# Designing a minibinder against FlgN

The target is the FlgN protein from Fundidesulfovibrio.

Target sequence: MTKRILENLTRQHQALKVLLFLQEEEFTHLKEFKPQSVGAQEFSIQELMRQLMGERKEVRRLIQAMDPAAKRLKDVAGAFGDRWADAEALLERIDRLEQTCAKQAEKSYSLALALFDQSTTYVDFFKKQLTPKKESYGPKGVFASTKPAPAILRGAL

Starting binder: MSPKPFKFSEDLDDDFDKEEDEDLDDEEEDEEEARPALIKELLSEIEELEELGDNDPEARFIIFALFFMLVMVSAEFIIDFFKGSSIRDL

In silico complex, binder last:
């Protein structure tokens, strides 16, 4: 049980390091105004978040299996013996990475919001220019006309 | 044994740790799946629009706006996860 918990915490720590790296790469793409480059990173970010959710559910189950009365990992610290110090060090490192990842996410959110507002201003401008006069685009086809936001995302715009 | 690795495919292959229906888990799982599903829908919408070509300036700004919204939804999910499931509560 304690070995599995230490392995779980190690995987969480590793996943958070990769998450931070991907978040920093994503932020760089936003600063360079290359939002189309973030798709693969967002796919990987979501995969890591799903892993982290699963690992935390698993470690809670392992703690309960060791002691049904335990609420927290420290309630089973005696079972770790000399390795409890390793568990505490992992928890501290995970906590610092979580705080760093959350701060990076806040930075990315703020920048993306500003860039989103800028982009939607251009979309609204094109929509207003073209909505009453679709004949302005004649033979250019559907690409030349103002496209509304996709129906799935209209609530967000 | 642990569930299959994360796989952003059809619903038939989502985190299949149960073989029966009684493993509904709880309402937590439904809420935690809502944002990953929204992100997947955003990625799908972007892919559809990019099939229209990248030489149309109007389509480009729509695609940019969708990518920026994708980042915002994802960042919010990360922030909320660490607030609601902080390792300090373990």
């Amino acid at each position: 049980m304690t070995k599995r918990i230490l392995e779980n915490l190690t995987r969480q720590h590793q996943a958070l390091k990769v998450l931070l790296f991907l978040q920093e790469e994503e932020f760089t793409h936003l600063k360079e105004f290359k939002p189309q480059s973030v798709g693969a990173q967002e796919f990987s970010i979501q995969e890591l978040m799903r892993q982290l959710m699963g690992e935390r559910k698993e470690v809670r189950r392992l703690i309960q299996a060791m002691d049904p009365a335990a609420k927290r990992l420290k309630d089973v610290a005696g079972a770790f013996g000399d390795r409890w110090a390793d568990a505490e060090a992992l928890l501290e490192r995970i906590d610092r990475l979580e705080q760093t990842c959350a701060k990076q996410a806040e930075k990315s959110y703020s920048l993306a919001l500003a860039l989103f507002d800028q982009s939607t201003t251009y979309v609204d401008f094109f929509k207003k220019q073209l909505t009453p006069k679709k004949e302005s685009y004649g033979p250019k086809g559907v690409f030349a006309s103002t496209k509304p936001a996709p129906a799935i995302l209209r609530g967000a715009l | 044994m642990s569930p299959k690795p994360f796989k952003f495919s059809e619903d038939l292959d989502d985190d299949f740790d149960k073989e029966e229906d009684e493993d509904l888990d709880d309402e937590e799982e439904d809420e935690e799946e809502a944002r990953p599903a929204l992100i997947k829908e955003l990625l799908s919408e972007i892919e559809e629009l990019e099939e229209l070509g990248d030489n149309d300036p109007e389509a480009r700004f729509i695609i940019f706006a969708l990518f920026f919204m994708l980042v915002m939804v994802s960042a919010e999910f990360i922030i909320d996860f660490f607030k609601g499931s902080s390792i300090r509560d373990l």

Every structure and binding outcome here is predicted, and none comes from measurement.

## Step 1: phenylalanine 67 to tyrosine

What happens when a ring on the binder's second helix gains a hydroxyl, through the mutation of phenylalanine 67 to tyrosine?

Result: The design ranks higher than the start and becomes the current lead. Tyr67 rests against the target's Pro35, Gln36 and Val38, just as phenylalanine did, so its own contacts do not explain the gain. The binder shifts, however, and its Phe61 now meets the target's Ser119, which may contribute.

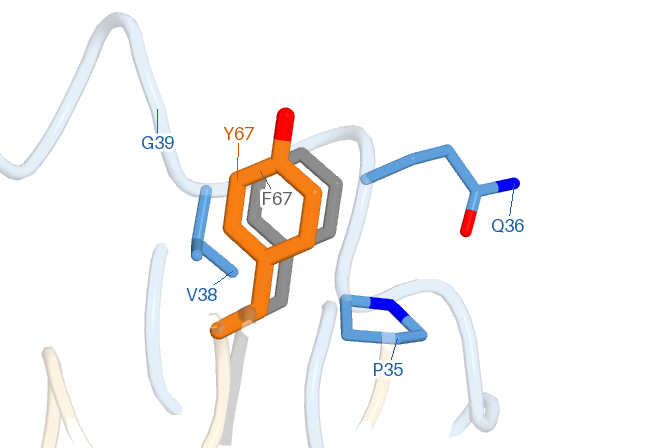
Phenylalanine 67 (gray) to tyrosine (orange), with the target's Pro35, Gln36, Val38 and Gly39 in blue. These views use one predicted model apiece and draw its polar contacts as dashes; the text follows the consensus of the predictions, so the two can differ.

## Step 2: glutamate 76 to aspartate

On the same helix, does shortening glutamate 76 to aspartate matter?

Result: The ranking is about the same, and the current lead stays. Glutamate had no lasting contact with FlgN, whereas aspartate, in a shifted pose, lies against the target's Tyr109. A new contact does not necessarily make a better design.

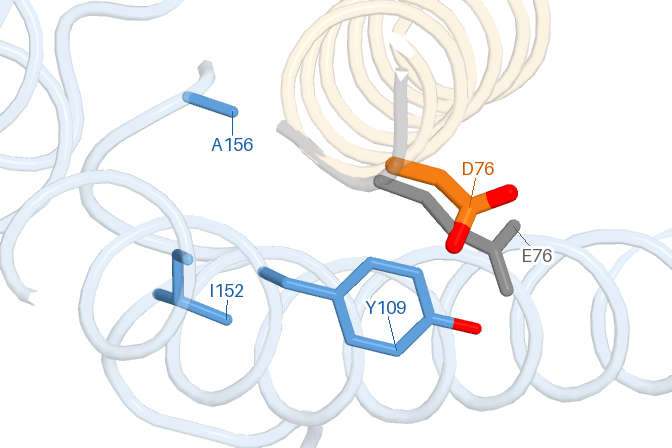
Glutamate 76 to aspartate, with the target's Tyr109, Ile152 and Ala156.

## Step 3: aspartate 30 to asparagine

What if the binder's first helix loses a charge, by changing aspartate 30 to asparagine?

Result: This version ranks roughly level with the current lead and is set aside. Neither side chain engages the target steadily. The binder moves, and its Arg88 loses a backbone hydrogen bond to the target's Arg72 at no evident cost.

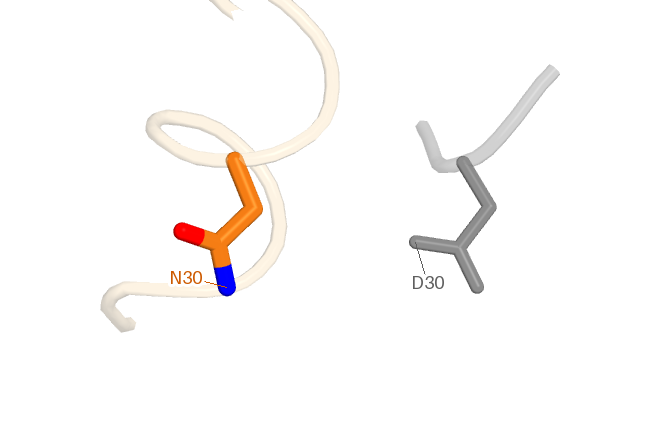
Aspartate 30 to asparagine, with the old binder overlaid on the new pose and no target residue close enough to draw.

## Step 4: phenylalanine 82 to tyrosine

Near the end of the binder's second helix, how does phenylalanine 82 to tyrosine fare?

Result: There is little change in rank, so phenylalanine stays. Its ring sits among the target's Leu16, Leu19, Glu98 and Cys101. The more polar tyrosine keeps Leu16 and Glu98 but trades the others for Met49 as the pose adjusts. The binder's Leu90 gains the target's Arg60, while its Phe81 leaves Leu52 and its Arg88 loses the bond to Arg72. These changes may offset one another.

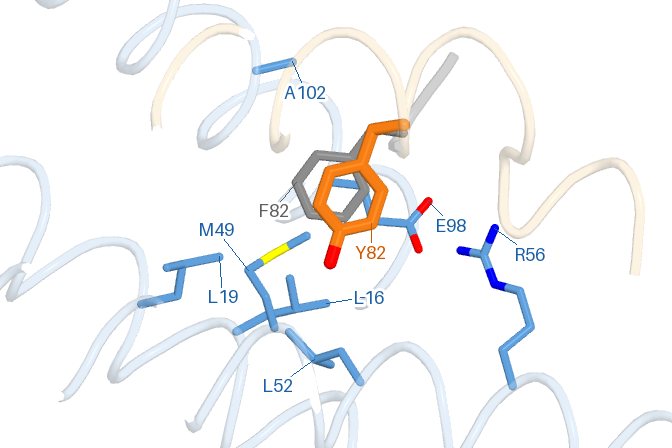
Phenylalanine 82 to tyrosine, with target residues including Leu16, Leu19, Met49 and Glu98.

## Step 5: lysine 18 to arginine

In a binder loop, lysine 18 to arginine keeps the positive charge but spreads it out. Does the ranking respond?

Result: It hardly moves, and the current lead is retained. Although the pose changes, neither residue finds a steady partner on the target.

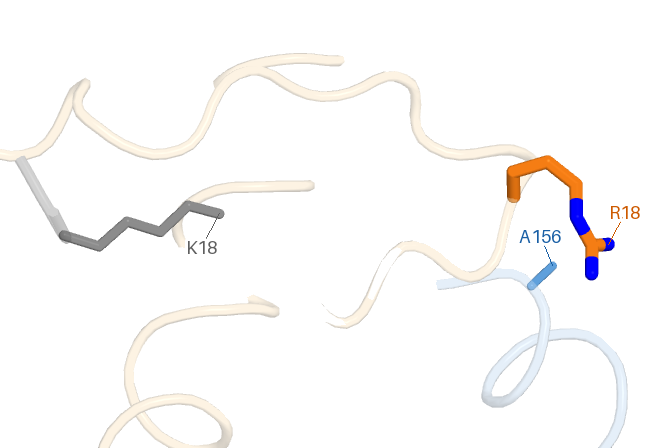
Lysine 18 to arginine, with the old binder overlaid on the new pose and the target's Ala156 drawn.

## Step 6: phenylalanine 82 to isoleucine

What about replacing a binder ring with a smaller, branched side chain, phenylalanine 82 to isoleucine?

Result: This mutation ranks higher and joins Tyr67 in the current lead. Isoleucine gives up the target's Leu16 and Leu19, keeps Glu98 and Cys101, and adds Ala102. The binder repositions, bringing its Ile78 against the target's Gln23. Since tyrosine brought no gain here, a compact hydrophobic group may let the helix settle better than either ring does.

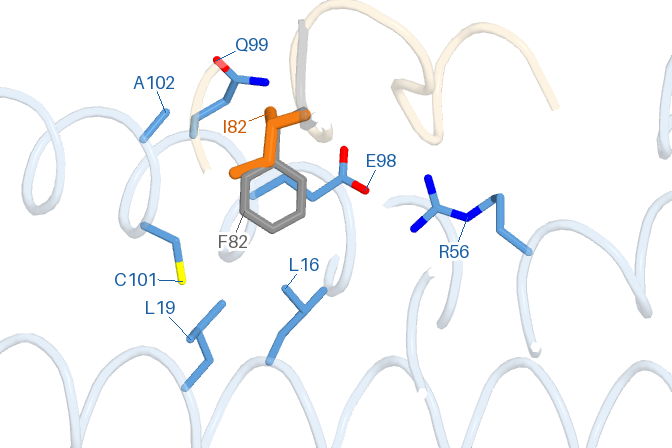
Phenylalanine 82 to isoleucine, with target residues including Leu16, Leu19, Glu98, Cys101 and Ala102.

## Step 7: glutamate 32 to phenylalanine

On the binder's first helix, what comes of exchanging charge for a ring, glutamate 32 to phenylalanine?

Result: The two designs rank about equally, and glutamate is kept. It leans on the target's Met53. A ring might seem a natural partner for methionine, yet Phe32 holds no consistent contact. The backbone hydrogen bond between binder Leu90 and target Leu73 also disappears.

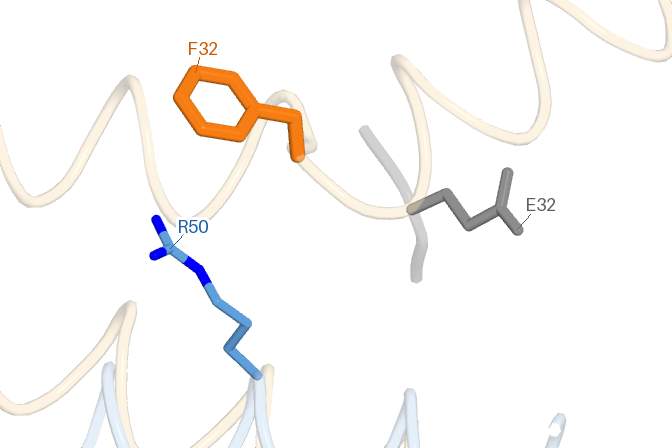
Glutamate 32 to phenylalanine, with the old binder overlaid on the new pose and the target's Arg50 drawn.

## Step 8: serine 85 to valine

In the binder's tail, just past the second helix, what does serine 85 to valine do?

Result: It leaves the rank essentially unchanged and is not carried forward. Both residues make a backbone hydrogen bond with the target's Arg56. Valine, lacking a hydroxyl, loses serine's hydrogen bond to target Arg60 but nestles against Arg56, perhaps an even exchange. Binder Arg88 also drops its backbone bond to target Arg72.

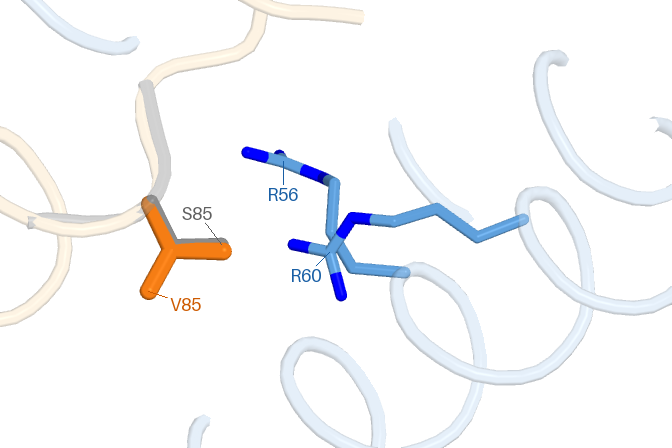
Serine 85 to valine, with the target's Arg56 and Arg60.

## Step 9: proline 5 to glutamate

Near the binder's amino terminus, proline 5 to glutamate frees the backbone and adds a charge. What follows?

Result: The design ranks neither appreciably higher nor lower, and proline remains. This loop position has no stable contact with FlgN before or after.

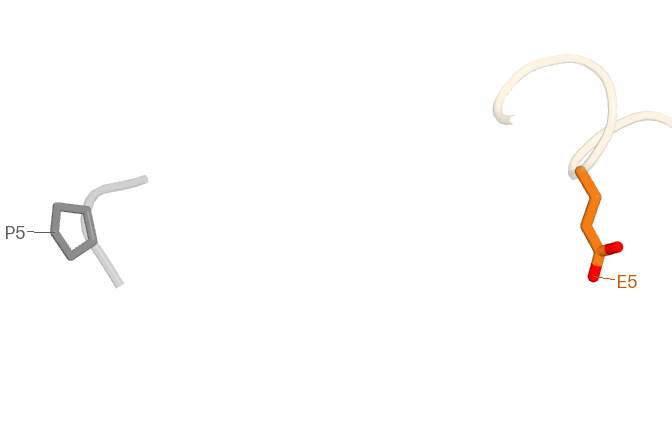
Proline 5 to glutamate, with the old binder overlaid on the new pose and no target residue in drawing range.

## Step 10: phenylalanine 6 to asparagine

Next door, how does a polar replacement, phenylalanine 6 to asparagine, compare?

Result: It comes out about even, leaving the current lead in place. The ring had no steady hold on the target to lose, and asparagine establishes none.

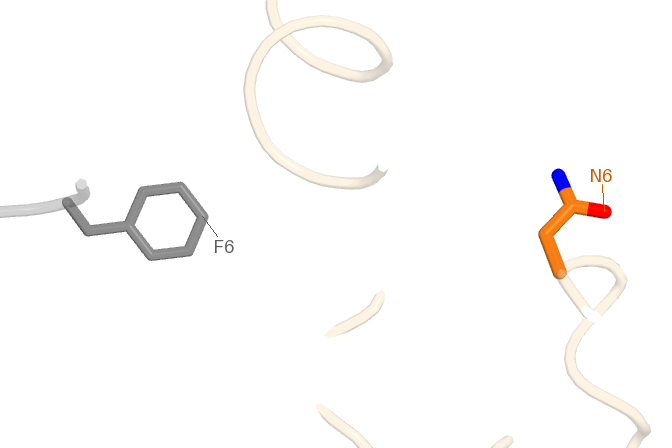
Phenylalanine 6 to asparagine, with the old binder overlaid on the new pose and no target residue near enough to show.

## Step 11: glutamate 76 to tyrosine

Back on the binder's second helix, what is the effect of glutamate 76 to tyrosine?

Result: The design ranks lower, and the mutation is dropped. Neither residue contacts the target consistently. Nearby, though, the binder's Phe77 comes away from the target's Met49 and Met53, while binder Phe81 picks up target Arg56. The penalty may therefore be indirect, arising from lost hydrophobic packing at the neighboring position.

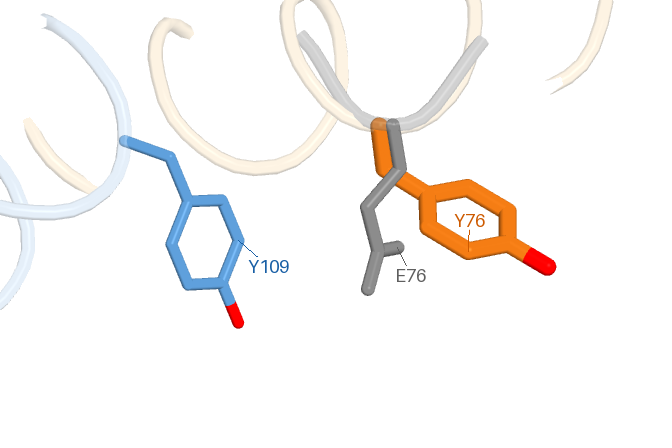
Glutamate 76 to tyrosine, with the target's Tyr109.

## Step 12: lysine 18 to glycine

What if a binder loop loses a side chain altogether, with lysine 18 to glycine?

Result: The rank holds about steady, so lysine stays. Neither residue has a regular target partner. Elsewhere, binder Asp54 meets target Lys147 and binder Ala65 meets target Leu153, without apparent benefit.

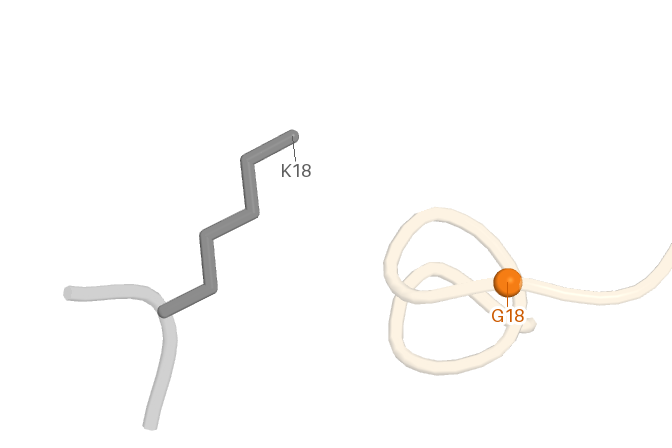
Lysine 18 to glycine, with the old binder overlaid on the new pose and no target residue close enough to draw.

## Step 13: lysine 18 to aspartate

Does reversing the charge there, lysine 18 to aspartate, make a difference?

Result: No clear difference in rank emerges, and the current lead stands. Aspartate, like lysine, forms no persistent contact, suggesting that this charge matters little to the modelled interface.

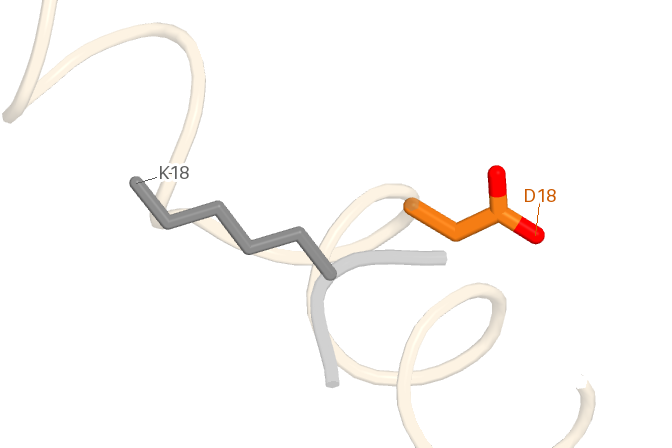
Lysine 18 to aspartate, with the old binder overlaid on the new pose and no target residue in drawing range.

## Step 14: lysine 18 to tryptophan

How about aromatic bulk at that position, lysine 18 to tryptophan?

Result: Tryptophan ranks alongside the current lead and is not adopted. Even this large side chain gains no steady purchase on FlgN. The target's Arg60 loses its hydrogen bond with binder Ser85 and gains contact with binder Leu90.

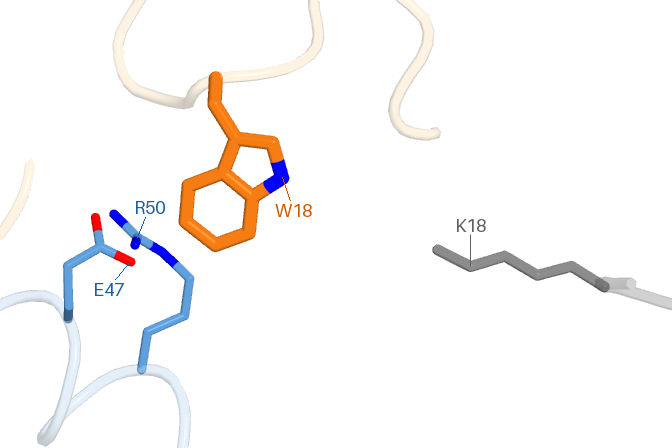
Lysine 18 to tryptophan, with the old binder overlaid on the new pose and the target's Glu47 and Arg50 drawn.

## Step 15: isoleucine 39 to threonine

On the binder's first helix, isoleucine 39 to threonine keeps the branching but is smaller and more polar. How does it rank?

Result: It ranks lower, so isoleucine is retained. Both residues lie against the target's Gln46, and binder Phe81 gains contact with target Arg56, so the contacts offer no clear explanation. Possibly the larger nonpolar side chain covers this patch more effectively or supports the helix better.

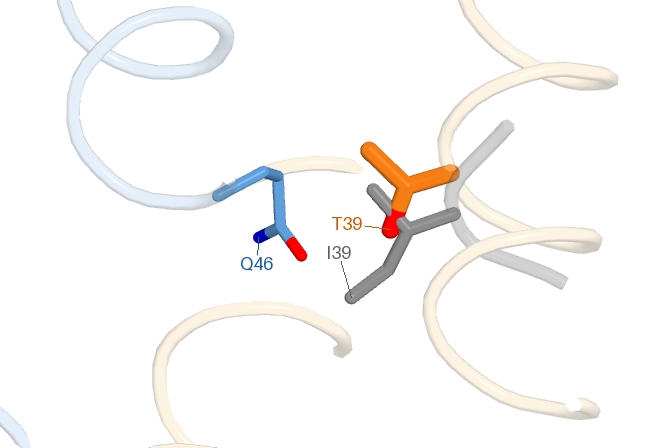
Isoleucine 39 to threonine, with the target's Gln46.

## Step 16: alanine 65 to glycine

What happens when the binder's second helix gives up a methyl group, through alanine 65 to glycine?

Result: The variant places lower than the current lead and is discarded. Alanine fits against the target's Phe116, whereas glycine only grazes Phe116 and Ser119. As the binder shifts, its Pro57, Glu58 and Phe61 lose the target's Phe126, Lys127 and Phe33, respectively, although its Phe64 gains Gln36. The missing methyl and glycine's flexibility may together unsettle this end of the helix.

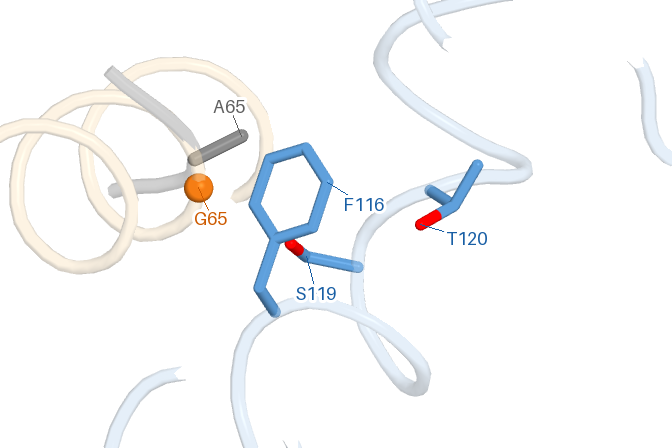
Alanine 65 to glycine, with the target's Phe116, Ser119 and Thr120.

## Step 17: glutamate 76 to arginine

Where does a charge reversal on the same helix, glutamate 76 to arginine, leave the design?

Result: It ranks about where it did, and glutamate stays. Arginine just brushes the target's Tyr109, where glutamate had no lasting contact. With aspartate and arginine tolerated and tyrosine ranking lower, this position seems to accept either charge more readily than that aromatic ring.

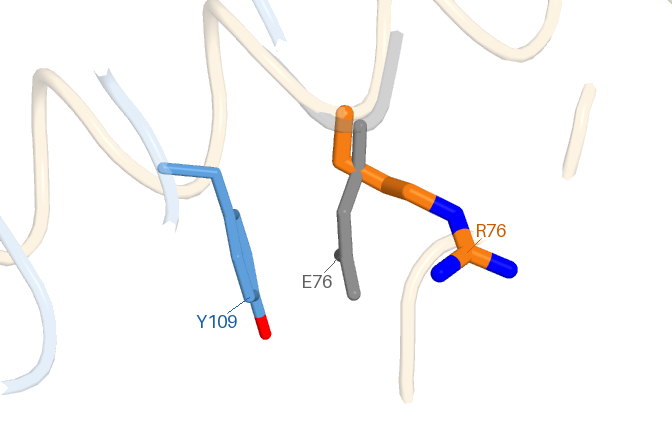
Glutamate 76 to arginine, with the target's Tyr109.

## Step 18: proline 5 to alanine

In the binder's opening loop, does a small, neutral replacement, proline 5 to alanine, change anything?

Result: The ranking is much the same, and the current lead is kept. Neither residue holds on to the target. Binder Leu90 gains a backbone hydrogen bond to target Arg72, with no evident advantage.

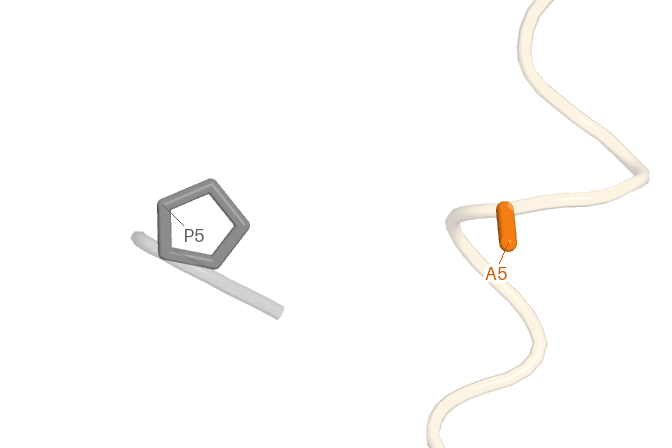
Proline 5 to alanine, with the old binder overlaid on the new pose and no target residue near enough to show.

## The final design: phenylalanine 67 to tyrosine and phenylalanine 82 to isoleucine

The best design overall carries these two mutations. It ranks higher than the start, and its interface is predicted with confidence.

Final sequence: MSPKPFKFSEDLDDDFDKEEDEDLDDEEEDEEEARPALIKELLSEIEELEELGDNDPEARFIIFALYFMLVMVSAEFIIDFIKGSSIRDL

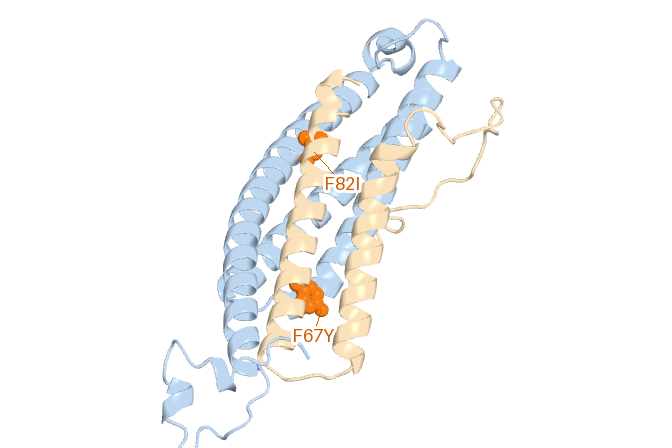
The final complex, with the target pale blue, the binder pale orange and the changed side chains, Tyr67 and Ile82, as orange spheres.

What, then, does FlgN want from a binder? The predictions favor a long helix with a largely hydrophobic face. At one end, the binder's aromatic Phe61, Phe64, Tyr67 and Phe68 cover the target surface around Phe33, Pro35, Phe116 and Tyr122, with tyrosine preferred to phenylalanine at 67. Binder Ala65, Met69 and Met72 gather around target Phe116, and binder Val71 meets Leu30 and Ala112. Midway, the binder's small, polar Ser74 hydrogen-bonds to the target's Glu42 and Gln46. Farther along, binder Phe77, Ile78 and Phe81 cluster on target Met49, and position 82 does better with compact isoleucine than with either ring tried.

Beyond that helix, the binder's Ile39 rests on target Gln46. In the tail, its Ile87 and Leu90 reach hydrophobic target residues including Leu91 and Val59, and its Arg88 forms a salt bridge with Asp95. Most interface positions are never mutated here, so their roles are inferred from modelled contacts alone.

The predictions give little reason to vary binder positions 5, 6, 18 or 30, which have no steady target partners. They favor keeping alanine at 65, isoleucine at 39 and a charged residue at 76, and avoiding glycine, threonine and tyrosine, respectively, at those positions.